User: Here is the target, a MarR-family transcriptional regulator from Desulfovibrio vulgaris: MVEENPREGFGMTVGEVARQWRILLDARLKPLGLSFSRWAVLVTLHFEGPMSQVELARYIGVEAPSLVRQLDKLEKEGLVRRVQHPADRRIKVVEIDPRAFSICEKVRAMALQLRDEVFEGIDEPTIRAAHQALLTIRDRMARMQA

And here is the starting design, a 64-residue minibinder: RKSISELIEELVELLRETMEEYGEPRAAIKAFEEYSEKNAENEEEVIELGQAFVDFLYEWRYSR

In silico complex, binder last:
């Protein structure tokens, strides 16, 4: 049996897992009326707090015009608000509205259900080690970009 | 029975203490959720506490 080099293909595997995880979650949320753009905006603002439209688009990985259109819809529904940045009125900061919290709870519940299914048969120490490695890598890469 | 103003003041203080200890919004979310579940008596109070929480995060991020 040939032992695989754990570094080989690592980045490609991370990308594939991230994509497939999102696809599976989206499929579970779509029947609830929660498109990717809708749930991603709300969940990001809920867990990361208010941020500018530019930061939000970058965080989610979508184009700014698409985000603006989605924010228009969410704001009309009373689920988000756009306010001016206190130091620079040209910057629009996006805030979640508490009326959206129940939607975020539904997304979290489905994410946890999916997580349990994805993790089936993998022991806790292995999951913990993998997660810690990914956090370390993320933080290192963030510092490399500073 | 505490007024909504008293609940908001307690929540903001809890959030302030939480951010001093952990320094990240996700810790504040957990504190808010636990406080709201324990103390809010109706949907209107949940919404008002939620607004105070969102306002807190905005001020924490942009008031410096």
């Amino acid at each position: 049996m040939v032992e695989e080099n754990p570094r080989e293909g690592f980045g490609m595997t991370v990308g594939e897992v991230a994509r497939q995880w999102r696809i599976l979650l989206d499929a579970r949320l779509k029947p609830l009326g929660l498109s990717f753009s809708r749930w991603a905006v709300l969940v990001t603002l809920h867990f990361e707090g208010p941020m500018s439209q530019v930061e939000l688009a970058r965080y989610i990985g979508v184009e700014a015009p698409s985000l603006v259109r989605q924010l228009d819809k969410l704001e009309k529904e009373g689920l988000v608000r756009r306010v001016q940045h206190p130091a620079d009125r040209r910057i629009k900061v996006v805030e979640i509205d508490p009326r959206a919290f129940s939607i975020c709870e539904k997304v979290r519940a489905m994410a946890l259900q999916l997580r349990d299914e994805v993790f089936e048969g993998i022991d806790e120490p292995t999951i913990r080690a993998a997660h810690q490695a990914l956090l370390t890598i993320r933080d290192r890469m963030a510092r490399m970009q500073a | 029975r505490k007024s909504i103003s008293e609940l908001i003041e307690e929540l903001v203080e809890l959030l302030r203490e939480t951010m001093e200890e952990y320094g990240e919004p996700r810790a504040a979310i957990k504190a808010f959720e636990e406080y709201s579940e324990k103390n809010a008596e109706n949907e209107e109070e949940v919404i008002e506490l939620g607004q105070a929480f969102v306002d807190f995060l905005y001020e924490w991020r942009y008031s410096r």

What is the site like?

Advisor: It includes the target's helical stretch from Leu45 to Glu48, the loop from Gly49 to Ser52, and nearby Glu55. Strands and loops contribute Arg81, Val83 to Pro86, Val93 and Glu95 to Asp97, and another helical region adds Pro98, Arg99, Phe101, Glu105 and Arg108. The starting binder has no reliable placement on the target. All structures and outcomes here are computed, not measured.

User: The first trial is Val54Met, in the binder's third helix. What happens?

Advisor: Computed binding goes down. Neither the branched valine nor the longer methionine gives a dependable pose, so contacts cannot explain it. The starting design remains the parent sequence, the best so far, on which each new edit is made.

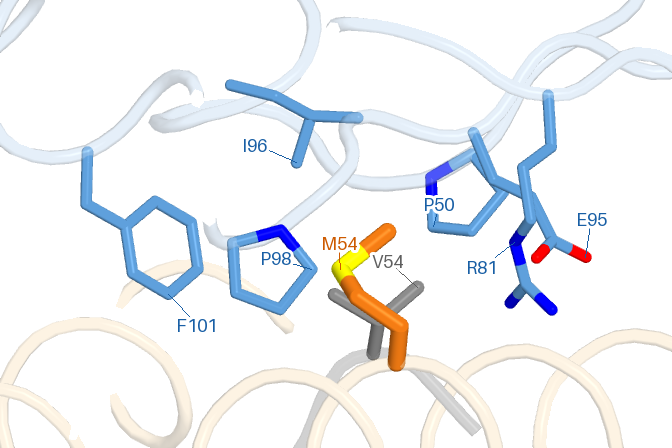
Val54Met near target Pro98 and Phe101, with the old side chain gray, the new one orange and target residues blue. Here and below, any dashes link polar atoms that lie close in one sampled model; the discussion ignores those that don't recur across predictions.

User: What about Arg26Gln, in the second helix?

Advisor: It is predicted to be deleterious. Glutamine stays polar but gives up the positive charge. The binder's position is uncertain either way, so no particular contact can be blamed.

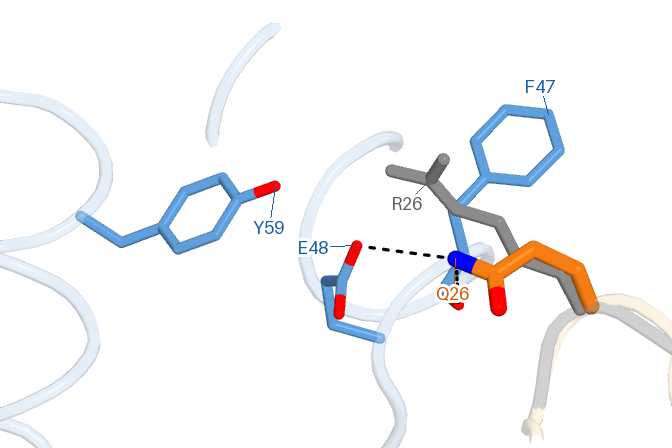
Arg26Gln with target Phe47, Glu48 and Tyr59.

User: And Glu33Asp, in the same helix?

Advisor: This edit is predicted to be neutral. It shortens the side chain while keeping the charge, and the binder still has no settled pose. Glu33 stays.

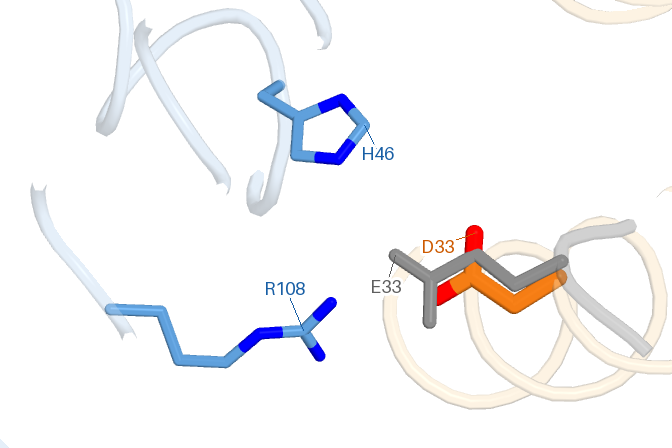
Glu33Asp with target His46 and Arg108.

User: What does Asp55Trp do in the third helix?

Advisor: The variant is predicted to bind more weakly. A small acid becomes a bulky aromatic, but neither model is reliable enough to show why that matters.

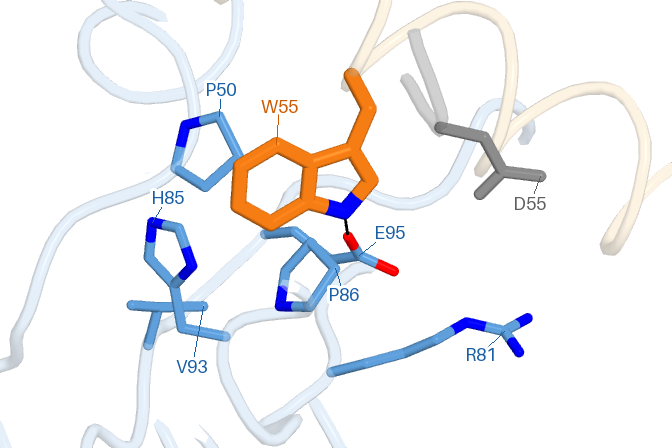
Asp55Trp with target Arg81, Val93 and Glu95.

User: How does Arg26Glu fare?

Advisor: It brings a predicted loss. The charge reverses, and the placement remains uncertain. Together with the glutamine result, this suggests that arginine's charge or reach is useful.

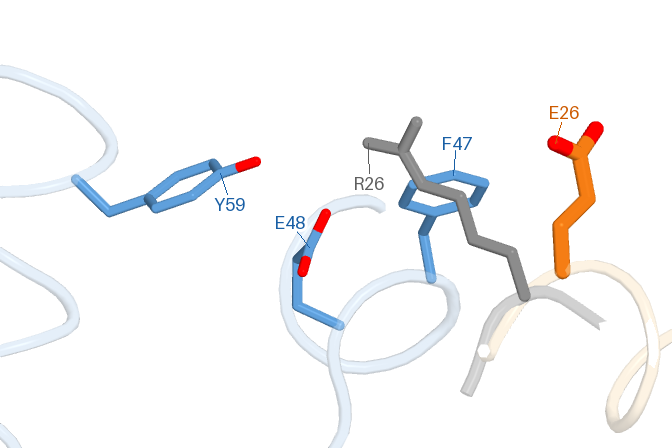
Arg26Glu with target Phe47, Glu48 and Tyr59.

User: And Arg26Asp?

Advisor: Computed binding falls here too, again without a trustworthy pose. A neutral amide and both acids all trail arginine, so the parent sequence keeps Arg26.

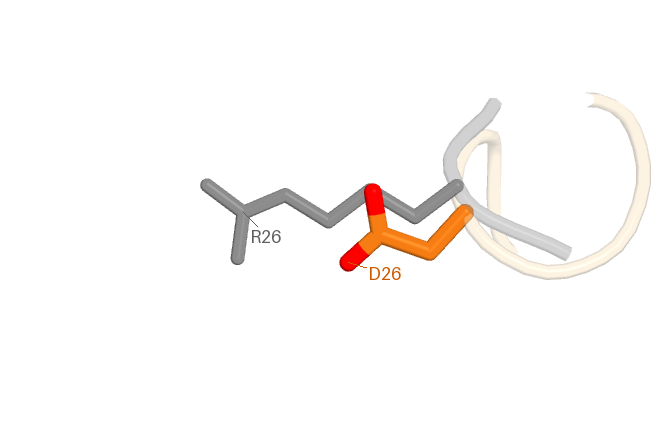
Arg26Asp, with the old binder laid onto the new pose and no target residue near enough to draw.

User: What comes of Ile29Tyr, in the second helix?

Advisor: Predicted binding is essentially unchanged. The parent sequence has no clear pose, whereas Tyr29 rests against the target's His46 and Phe47 and hydrogen-bonds to Glu105. Plausible as these contacts look, they bring no overall advantage, and Ile29 is retained.

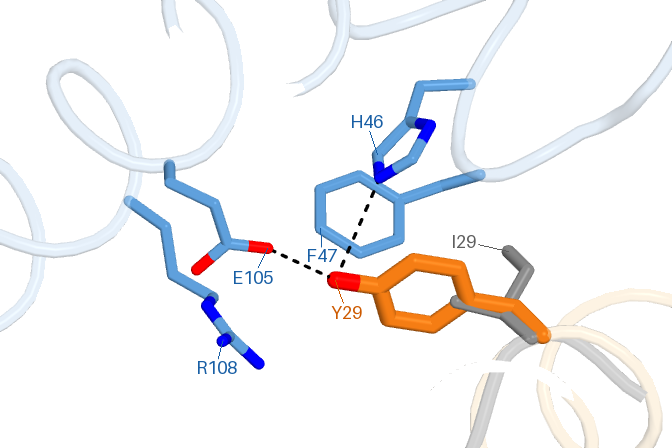
Ile29Tyr with target His46, Phe47, Glu105 and Arg108.

User: How about Asp55Tyr?

Advisor: The edit is predicted to be deleterious. Both aromatics tried here do worse than aspartate, though with the binder's location unresolved, the cause is unknown.

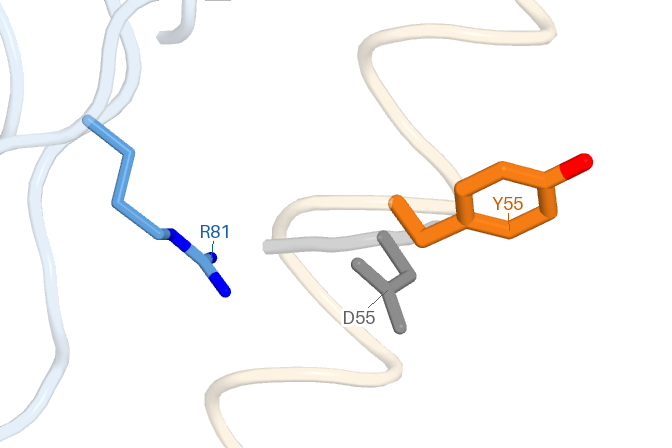
Asp55Tyr with target Arg81.

User: What about Ile47Leu, in the third helix?

Advisor: The modelled interface improves. The previously unplaced binder now has a defined pose, with Leu47 against the target's Pro98 and Arg99. Leucine has the same size as isoleucine but branches farther from the backbone, which may fit this surface better and generally suits a helix. Ile47Leu enters the parent sequence.

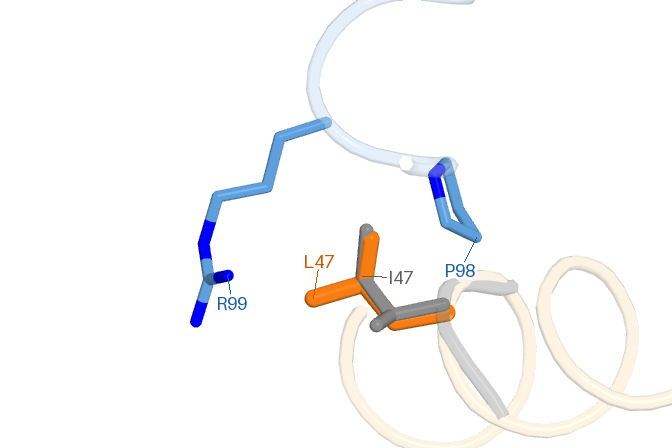
Ile47Leu with target Pro98 and Arg99.

User: What does Leu57Arg do, farther along that helix?

Advisor: It gives a large predicted gain. Leu57 only grazes the target's Gly49 and Pro50, while Arg57 hydrogen-bonds to the backbone of His46 and Phe47. Carbonyls near the end of a helix often lack partners, and arginine's long, positive, hydrogen-donating side chain probably suits them. The binder's Glu33 also loses a close, like-charge approach to target Glu105. The edit is carried forward.

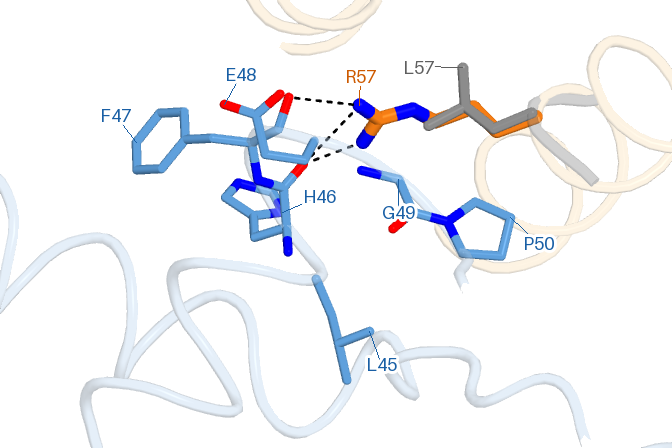
Leu57Arg with target His46, Phe47, Gly49 and Pro50.

User: And Tyr62Trp, near the binder's C-terminus?

Advisor: Computed binding drops. Tyr62 lies against the target's Pro50, His85, Pro86 and Val93. Tryptophan keeps the others but loses Pro50, and binder Glu33 comes close to target Glu105 again. The larger ring seems less able to span these loops, so tyrosine stays.

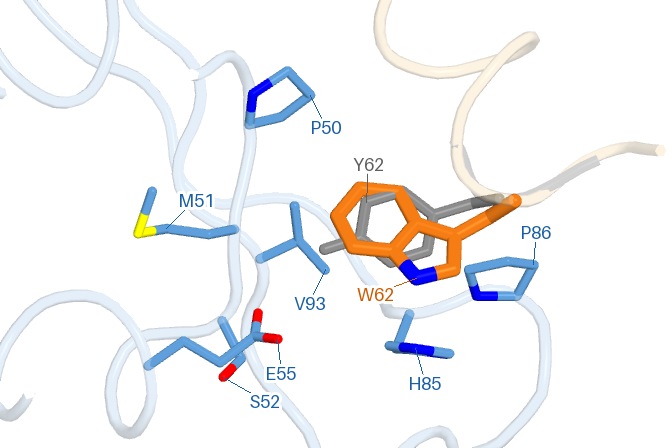
Tyr62Trp with target Pro50, His85, Pro86 and Val93.

User: What is the outcome of Phe53Leu, in the third helix?

Advisor: It is predicted to be beneficial. Both side chains pack against the target's Phe101, and the binder's Val54 actually loses its contact with that ring, so the contacts do not account for the gain. The smaller leucine may simply fit more comfortably. The parent sequence now carries Ile47Leu/Phe53Leu/Leu57Arg.

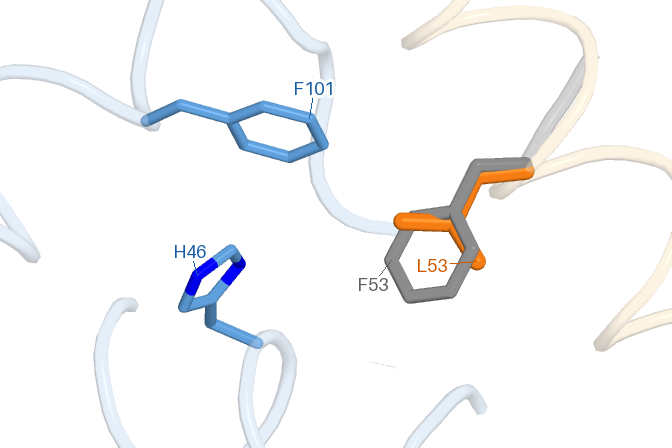
Phe53Leu with target His46 and Phe101.

User: How does Tyr62Gln compare?

Advisor: The modelled interface deteriorates sharply. Of tyrosine's partners on the target, glutamine keeps only Pro86, losing Pro50, His85 and Val93. The binder's Tyr58 also loses its hydrogen bond to the Gln84 backbone, although its Arg61 gains packing against Pro50. This patch appears to favor an aromatic face, with tyrosine fitting better than tryptophan.

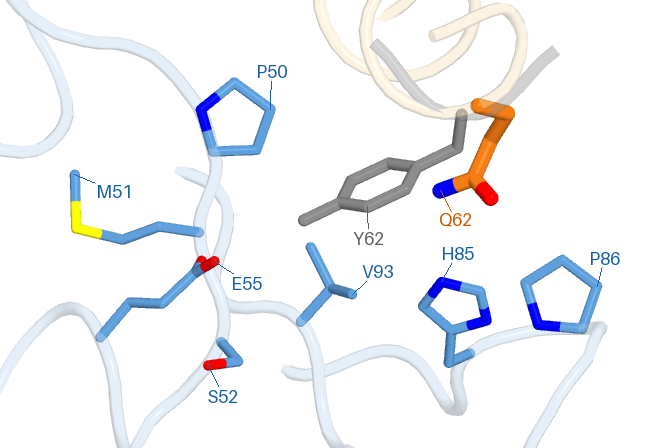
Tyr62Gln with target Pro50, His85, Pro86 and Val93.

User: What about Val54Asn?

Advisor: It is predicted to bind much more weakly. Val54 sits against the target's Glu95 and Pro98. Asparagine keeps Glu95 and adds a hydrogen bond to the Ile96 backbone, but loses Pro98.

Its neighbors shift too. Binder Leu53 leaves Phe101, Arg57 trades its bond to the Phe47 backbone for packing on Gly49 and Pro50, and Tyr58 trades Glu95 for Pro86. Since methionine also fares worse in the starting design, a compact, nonpolar side chain probably seats this helix best.

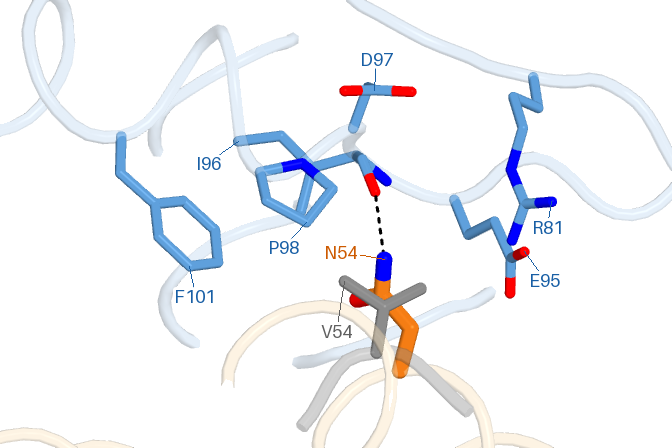
Val54Asn with target Glu95, Ile96, Pro98 and Phe101.

User: What does Glu33Lys do?

Advisor: Computed binding stays about level. In the current parent sequence, Glu33 forms a salt bridge with the target's Arg108 and lies near the like-charged Glu105. Lysine reverses this, packing and pairing with Glu105 while approaching Arg108. Each charge meets both attraction and repulsion, which may explain the tie. Glu33 remains.

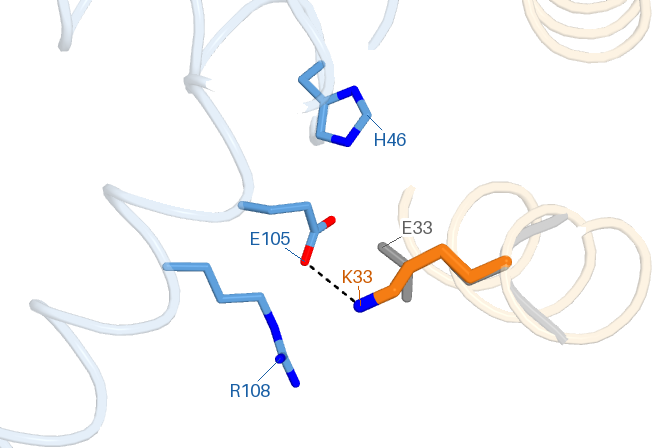
Glu33Lys with target His46, Glu105 and Arg108.

User: And Leu53Asp?

Advisor: The result is a large predicted loss. Leu53 packs against the target's Phe101, but with aspartate the binder can no longer be reliably placed. A short, charged group is probably a poor partner for that ring, which both leucine and phenylalanine can cover.

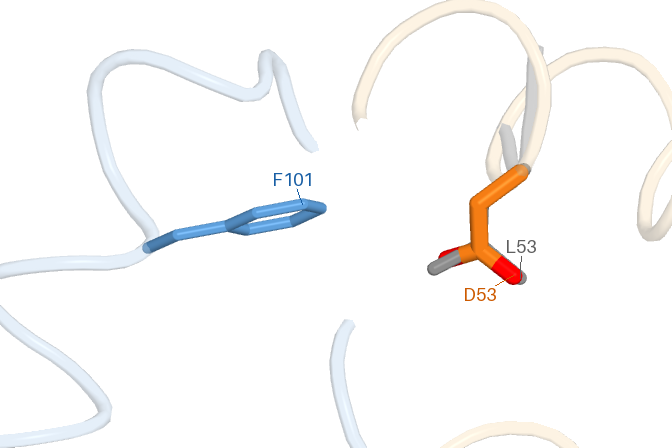
Leu53Asp with target Phe101.

User: What happens with Gly50Val, in the third helix?

Advisor: Computed binding falls steeply. Gly50 makes only glancing contact with the target's Pro98 and Phe101, and the valine variant has no dependable pose. Glycine's lack of a side chain may be what lets the helix approach closely.

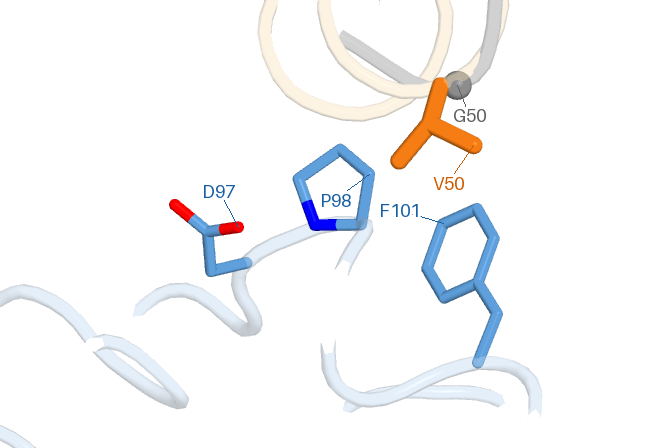
Gly50Val, laid onto the earlier design's pose, with target Asp97, Pro98 and Phe101.

User: And Gly50Phe?

Advisor: It is predicted to be strongly deleterious. The new ring reaches the target's His46, Ile96, Pro98 and Phe101, far more than glycine touches. However, binder Leu47 loses Pro98 and Arg99, and Leu53 loses Phe101. As with valine, added bulk seems to keep the helix from seating, so Gly50 stays.

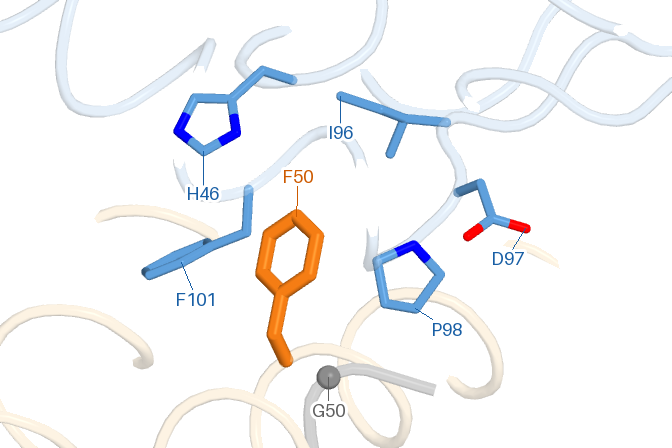
Gly50Phe with target His46, Ile96, Pro98 and Phe101.

User: What about Arg57Leu?

Advisor: The modelled interface deteriorates greatly. Leucine packs against the target's Pro50 but cannot replace arginine's hydrogen bonds to the His46 and Phe47 backbone. Binder Tyr62 also loses Pro50, and binder Asp55 comes near the like-charged target Glu95. This reversal supports the inference that those backbone bonds anchor the pose.

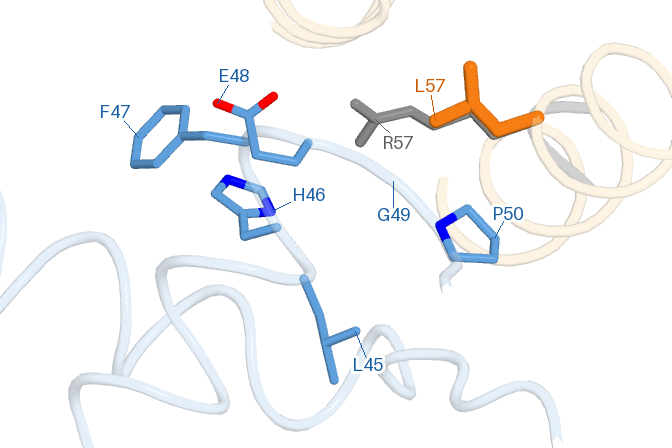
Arg57Leu with target His46, Phe47, Gly49 and Pro50.

User: Which design comes out best overall?

Advisor: The one carrying Ile47Leu/Phe53Leu/Leu57Arg, which has a confidently modelled interface and is predicted to bind far more tightly than the start.

Its sequence is: RKSISELIEELVELLRETMEEYGEPRAAIKAFEEYSEKNAENEEEVLELGQALVDFRYEWRYSR

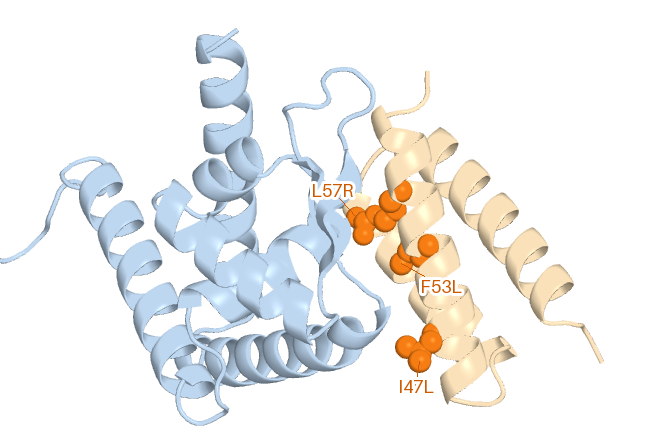
The final complex, with the target pale blue, the binder pale orange and the side chains changed by Ile47Leu/Phe53Leu/Leu57Arg as orange spheres.

User: So what does this target want from a binder?

Advisor: The predictions favor a closely seated third helix. Its Arg57, the largest predicted gain, donates hydrogen bonds to the target's His46 and Phe47 backbone. Leu47, Leu53 and Val54 offer modest nonpolar side chains to the region around target Pro98 and Phe101, with Gly50 apparently leaving room. Tyr62 spans target Pro50, His85, Pro86 and Val93.

That helix also has contacts that no trial tests directly. Gln51 hydrogen-bonds to target Arg81, Tyr58 covers Val83, Val93 and Glu95 while bonding to the Gln84 backbone, and Arg61 bonds to the Pro50 backbone and pairs with Glu55.

In the second helix, the predictions favor Arg26, which packs against target Phe47 and forms a salt bridge with Glu48 in the final model. That may explain why glutamine and the acids do worse. Binder Pro25, Ile29 and Phe32 add packing, while position 33 tolerates either charge.

The predictions argue against bulk at binder position 50, aspartate at 53, asparagine or methionine at 54, leucine at 57, and tryptophan or glutamine at 62. Aromatics at 55 also fare worse, though only in designs without a reliable pose. Above all, they favor side chains that fit without displacing their neighbors' contacts.